Interviewer: What chemical problem does this site pose?

Designer: The target, an SMI1 / KNR4 family protein from Gimesia, mixes aromatic side chains with charges of both signs, so a binder must cover the rings while finding partners for the polar groups. Our starting point is a two-helix, 64-residue minibinder. Every structure and binding effect here is computed, not measured.

Interviewer: The target sequence is: MQNRGVHFGPGLTDQEVEQIETTFGFCFPPDLRAFLQIALPVSLKTAGNRQPFPDWRAGNQSDLQKRFDGPWEGMVFDIEQNAFWLDEWGIKPDELQDAIDIAHRYVSQAPTLIPVYSHRYIPATPSEAGNPIFSVHQTDIIYYGQNLWDYIEQEFGEHEEGWYAGERYAEFTEAQYFAAHRNIPFWSRLVS

The starting binder is: MSPESRELIEELEGEVESLERYLAQVQGEGLLIPARHARANLYDAQDALQSARAHAEEEDRRRR

Predicted structure:
């Protein structure tokens, strides 16, 4: 029987963390590192061929790299197909490749988004605990958790039937909502 | 398709439908932040459903 839920393997060793960080060119923020070193969540579903957790131990590098590339590739799609362009980038060139080159110059300077689960990402910088979790689908970007622990509670915590993520914020103003999250250069300005 | 794939697809179709109803409800109530989270969850469910359907099609191809 193949489980449809979350399974945990042994936490990542220091050596495994260092190898991952070297391979992909980032550093885990301390809270994510600590979480993954306690126990490594893995997806064992075989029906549907779905693996929403990145498999940092047994996953192949190409599949993991595709997860890192997802936000950029989704942005390129929206630049081409949905007229996405930031005012601070200046006038959008007529030629697609020129537009992509400009966007890439800005996005490459932004904090790396580390895949956590499905469309959820945590920025690698600042290298501190307490970075927010983003949900990123193309350029539809939202805060999905104030920090790692808030996110874990929302996504995987036990909730009454009929509960949906985000209900705890229903009475927040927009200002209160955004102020509840650490500001992350570039990405926080894209939050809608 | 296998019974496992059929069950998963039916479960995901139900989840998509439920999220679509909830999204419409919170949008109608002007609850912007819940609507954003619902939309994010809907993307997840839709992707999962697409993946489950593709897997079931592969199962059928292998059986033939």
């Amino acid at each position: 029987m193949q489980n449809r839920g979350v399974h945990f393997g042994p936490g990542l060793t220091d050596q495994e963390v260092e190898q991952i960080e070297t391979t992909f060119g980032f550093c885990f923020p301390p809270d994510l590192r600590a979480f993954l070193q306690i126990a490594l969540p893995v997806s064992l579903k075989t029906a549907g061929n779905r693996q929403p957790f990145p498999d940092w131990r047994a996953g192949n590098q190409s599949d993991l790299q595709k997860r890192f590339d997802g936000p950029w590739e989704g942005m390129v799609f929206d630049i081409e197909q949905n007229a996405f362009w930031l005012d601070e980038w200046g006038i959008k060139p007529d030629e697609l490749q020129d537009a992509i080159d400009i966007a890439h110059r800005y996005v490459s300077q932004a904090p790396t988004l580390i895949p956590v689960y499905s469309h959820r990402y945590i920025p690698a910088t600042p290298s501190e605990a307490g970075n927010p979790i983003f949900s990123v689908h193309q350029t539809d970007i939202i805060y999905y958790g104030q920090n790692l622990w808030d996110y874990i509670e929302q996504e995987f915590g036990e909730h009454e039937e009929g509960w949906y993520a985000g209900e705890r914020y229903a009475e927040f103003t927009e200002a209160q909502y955004f102020a509840a999250h650490r500001n992350i250069p570039f990405w926080s300005r894209l939050v809608s | 398709m296998s019974p496992e794939s059929r069950e998963l697809i039916e479960e995901l179709e139900g989840e998509v439908e439920s999220l679509e109803r909830y999204l419409a409800q919170v949008q109608g109530e002007g609850l912007l932040i819940p609507a954003r989270h619902a939309r994010a969850n809907l993307y997840d469910a839709q992707d999962a459903l697409q993946s489950a359907r593709a897997h079931a099609e592969e199962e059928d191809r292998r059986r033939r």

What happens with I33→L and D44→S, on the binder's second helix?

Designer: The mutant is predicted to bind worse than the start. L33 covers the same target rings as isoleucine: Y169, F172 and Y177. S44 hydrogen-bonds to target R120 but loses aspartate's salt bridge there and its bond to S118. The missing charge is a plausible cause, though the mutations aren't separated.

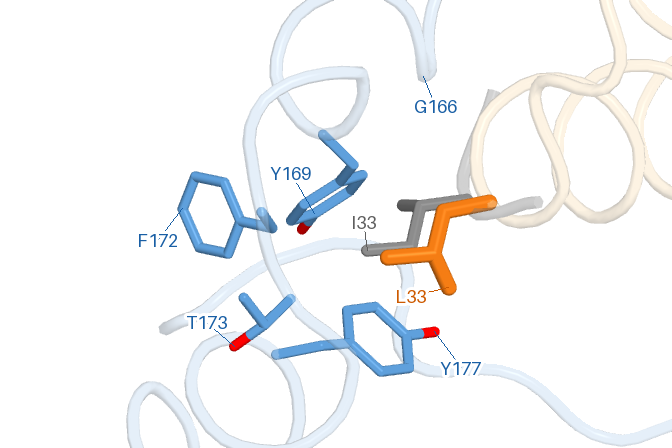
I33→L near target Y169, F172 and Y177, with the old side chain gray, the new one orange and target residues blue. Here and below, any dashes link polar atoms that lie close in one sampled model; some don't hold up in repeat predictions, and the text doesn't count them.

Interviewer: And H37→K with N41→F, along the same helix?

Designer: It scores level with the start, which we keep. K37 stays against target Y144, leaves Y169 and Y177, and hydrogen-bonds to Q154. F41 exchanges hydrogen bonds to target R120 and Y144 for packing on W163 and Y164. These trades may cancel.

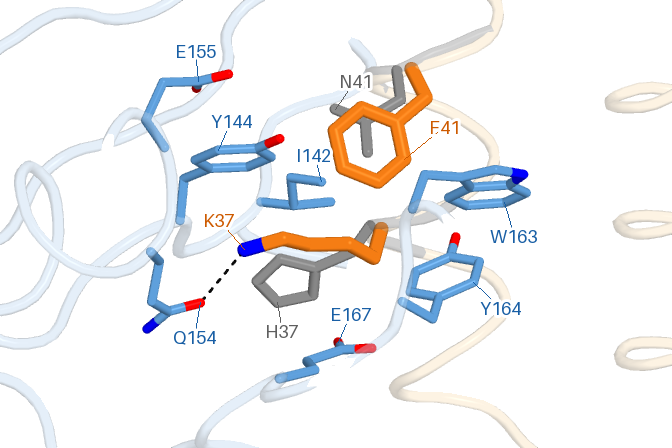
H37→K and N41→F near target Y144, Q154, W163 and Y164.

Interviewer: What about D44→E with H55→N?

Designer: A predicted loss. The longer glutamate still pairs with target S118 and R120, but N55 gives up histidine's packing on the target's A47 and G48. Either that or a poorer fit at 44 could be responsible.

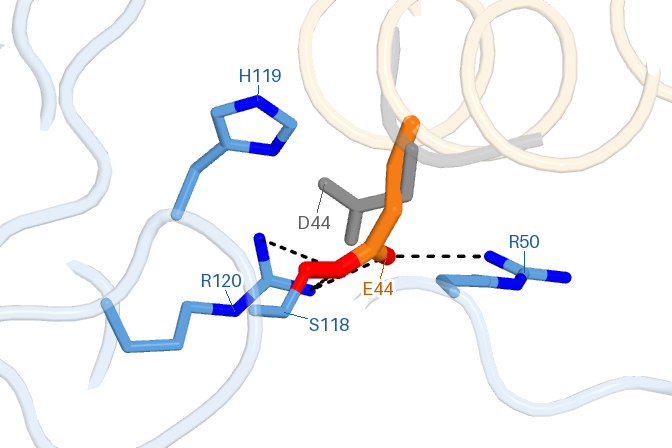
D44→E beside target S118, H119 and R120.

Interviewer: How do Y22→R, on the first helix, and P34→Q fare?

Designer: They are predicted to bind better, and this becomes the best design so far. R22 still lies against target Y164 and turns tyrosine's hydrogen bond with E167 into a salt bridge. Q34 only grazes the target loop around A170, where proline packed. Charge pairing may help, as may removing a helical proline.

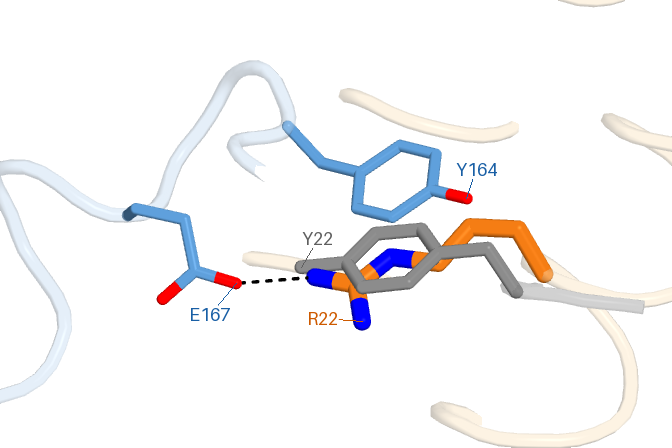
Y22→R beside target Y164 and E167.

Interviewer: From that design, what do R39→G and D44→Y do?

Designer: They bring a large predicted loss. Salt bridges from binder R39 to target D140 and binder D44 to target R120 both vanish. Y44 packs on target H119 and H137 and makes new hydrogen bonds, apparently without compensating. Glycine may also weaken the helix.

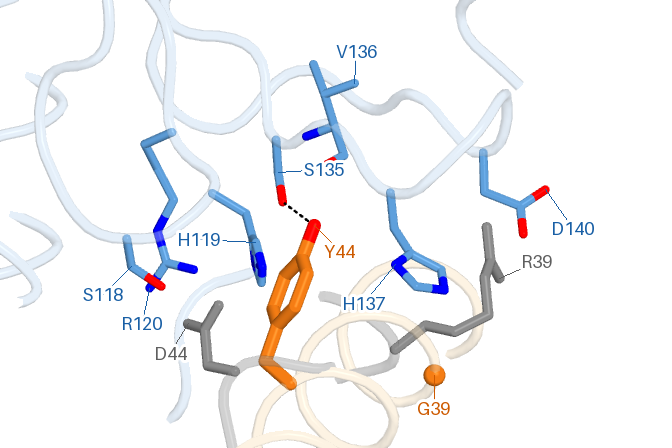
D44→Y and R39→G near target H119, R120, H137 and D140.

Interviewer: And L12→Q with Y43→Q?

Designer: The calculation disfavors them. Q43 still touches target H137 but loses tyrosine's packing and hydrogen bond with D140. Neither residue at 12 has a lasting target contact, although that first-helix mutation could affect the binder's fold.

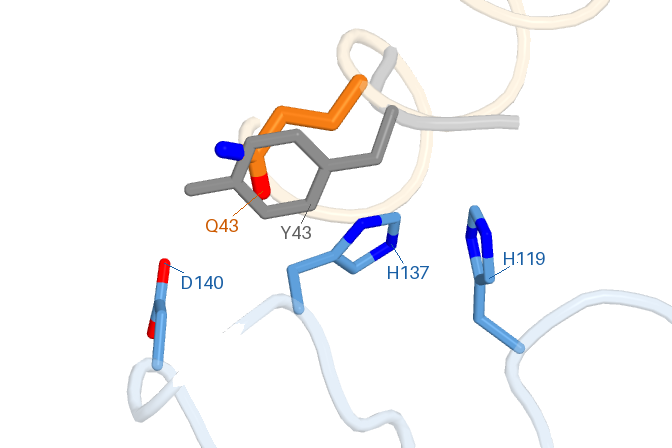
Y43→Q near target H137 and D140.

Interviewer: Suppose we combine R36→Y and D44→N?

Designer: That scores far below the best design so far, and the binder cannot be placed reliably, so its new contacts are unknown. The mutations remove the charges that paired with target E174 and R120, which may have helped hold the second helix in position.

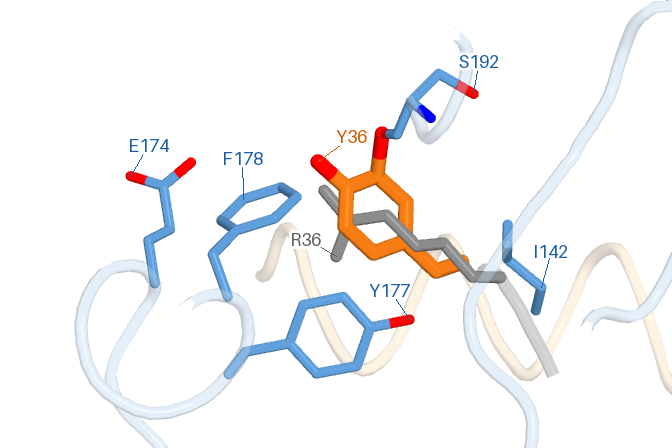
R36→Y with target I142, E174, F178 and S192.

Interviewer: What about L8→Y with R39→N?

Designer: The mutant is predicted to bind worse. On the first helix, Y8 extends leucine's contact with target A47 to G48 and R50. But N39 loses the salt bridge to target D140, and binder D47 loses its bond to target H119. The added packing seems not to offset those losses.

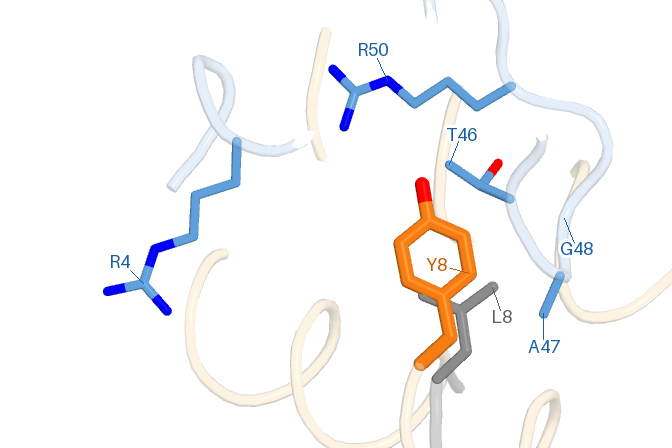
L8→Y near target A47, G48 and R50.

Interviewer: And the aromatic pair Q34→Y and A48→W?

Designer: The prediction is essentially unchanged, so neither is kept. Y34 rests on target G166, E167 and A170, and W48 on R50, where the old residues made only glancing contact. Binder R22 loses its salt bridge, however. More contact need not mean a better score.

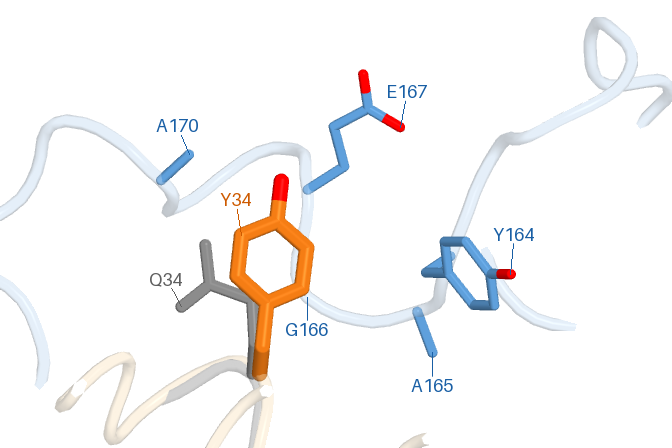
Q34→Y near target G166, E167 and A170.

Interviewer: How does R36→Y do alongside R22→N?

Designer: It scores below the best design so far. Y36 preserves arginine's packing on target I142, F178 and S192, but offers E174 a hydrogen bond in place of a salt bridge. N22 loses hold of target Y164 and E167. Both mutants carrying Y36 fall, suggesting that charge matters there, though neither isolates it.

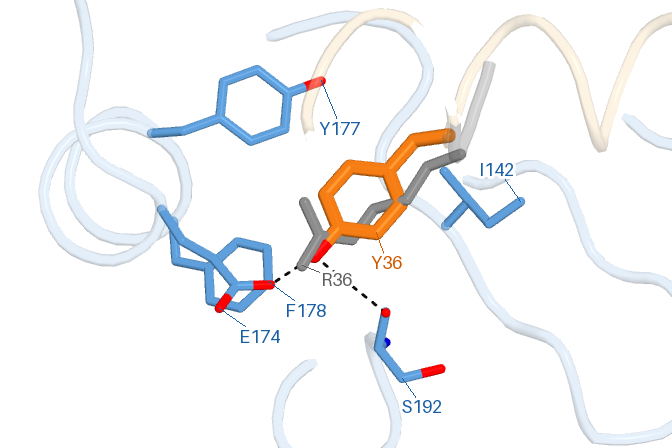
R36→Y beside target I142, E174, F178 and S192.

Interviewer: What of S5→R and E11→R, early in the first helix?

Designer: The calculation is indifferent, and they are dropped. R5 just brushes target G48, where serine had no stable contact, and R11 loses glutamate's salt bridge to target R4. That peripheral pairing seems to count for little.

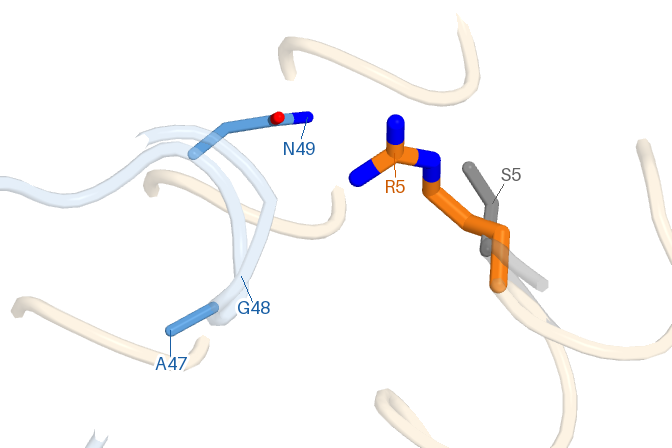
S5→R near target A47, G48 and N49.

Interviewer: And R22→M with H37→I?

Designer: They score about even with the best design so far, which stands. M22 loses the salt bridge to target E167 and only skims Y164. I37 keeps histidine's packing on target Y144, A165 and G166, though not Y169, so a nonpolar side chain appears acceptable there. Binder R39 also loses its salt bridge.

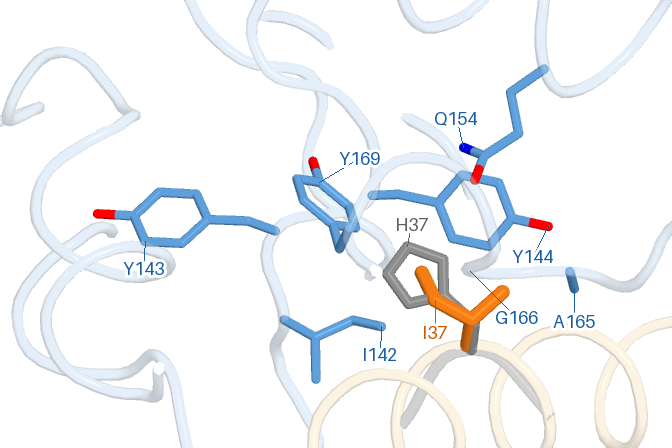
H37→I near target Y144, A165, G166 and Y169.

Interviewer: What happens with L32→Q and Q34→D?

Designer: No real predicted change, so we keep neither. Q32 lies against target E174 as leucine did, and D34, like glutamine, hardly meets the target. Binder R22's salt bridge disappears again, suggesting it is dispensable.

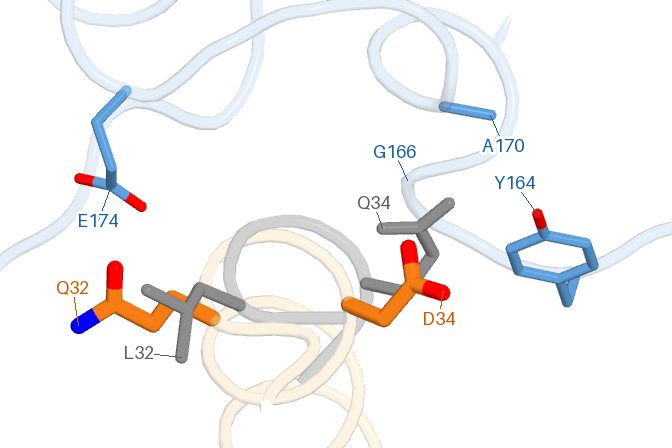
Q34→D and L32→Q near target Y164, G166 and E174.

Interviewer: How about Q34→E with H37→F?

Designer: A predicted gain, making this the best design so far. F37 sits against the same target residues as histidine: Y144, A165, G166 and Y169. E34 only grazes target A170, while binder R36 adds packing on target Y177 and binder R22 loses its salt bridge. A less polar ring may suit the tyrosine-lined patch, but the contacts don't settle which mutation helps.

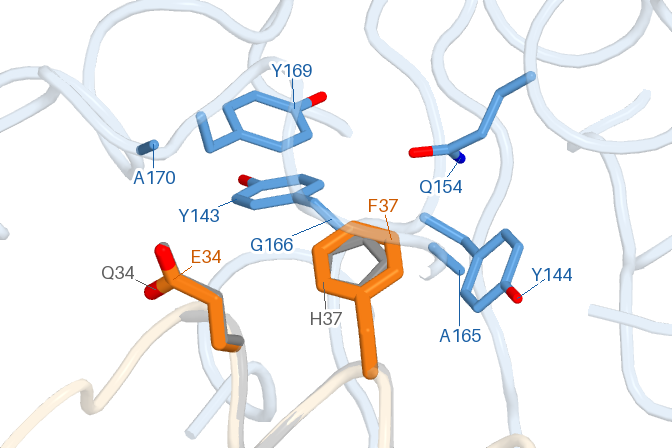
H37→F and Q34→E near target Y144, G166, Y169 and A170.

Interviewer: Building on that, what do I33→R and S51→D give?

Designer: A predicted loss. R33 keeps isoleucine's packing on target Y169, F172 and Y177, adding backbone hydrogen bonds and a salt bridge to E174. D51 trades serine's bond to the backbone of target G48 for contact with R50. Burying a charge among rings may cost more than the new bonds repay.

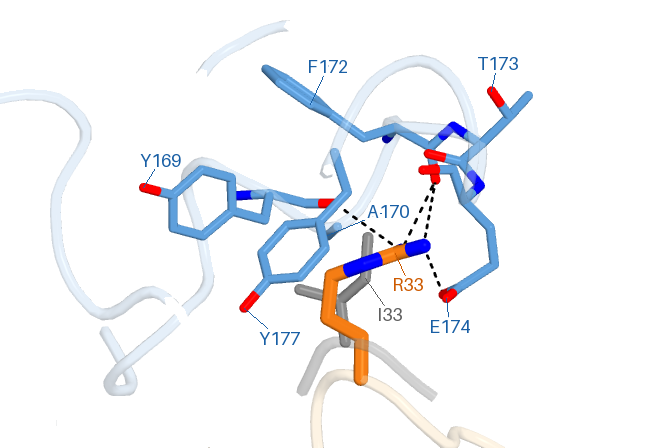
I33→R near target Y169, F172, E174 and Y177.

Interviewer: And I33→R with Q25→K?

Designer: This too is disfavored by the calculation. Position 25, on the first helix, has no persistent target contact before or after. R33 again gains hydrogen bonds and the salt bridge to target E174, while binder L32 slips off E174 and binder R36 off target Y177. Arginine is the likely liability in both mutants.

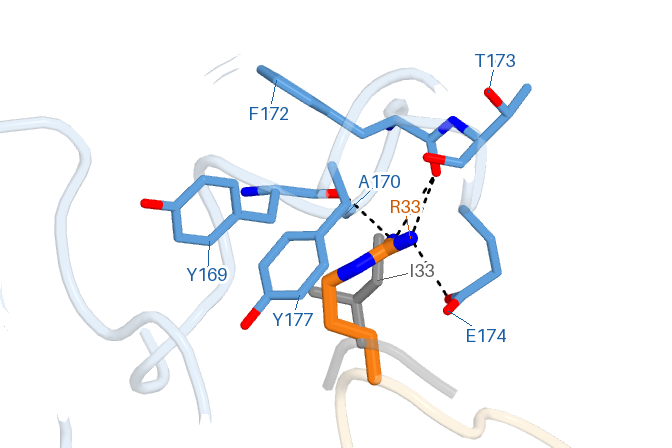
I33→R beside target Y169, F172, T173, E174 and Y177.

Interviewer: Which design comes out best overall?

Designer: The one carrying Y22→R, P34→E (by way of glutamine) and H37→F. It scores far above the start, with a confidently predicted interface, though whether it really binds is unknown.

Its sequence is: MSPESRELIEELEGEVESLERRLAQVQGEGLLIEARFARANLYDAQDALQSARAHAEEEDRRRR

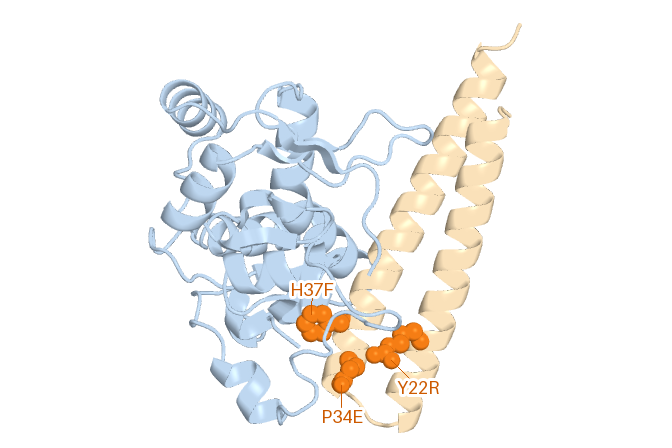
The whole final complex, with the target pale blue, the binder pale orange and side chains that differ from the start as orange spheres.

Interviewer: So what does this target want from a binder?

Designer: The predictions favor an interface carried by the second helix, with the caveat that mutations came in pairs. They favor nonpolar side chains on the target's rings: binder I33 against Y169, F172 and Y177, and binder F37 against Y144 and Y169. They favor matched charges, binder R36 with target E174 and binder D44 with target R120, and a tyrosine at 43 over target H137 and D140. At the edge, binder R22 rests on target Y164, and position 34 accepts varied side chains.

They argue against arginine at 33, neutralizing 36 or 44, and shortening 43. Replacing R39 also accompanies predicted losses, although its salt bridge is absent from the final model. Extra bulk at the rim, as at 8 or 48, shows no predicted benefit in these combinations.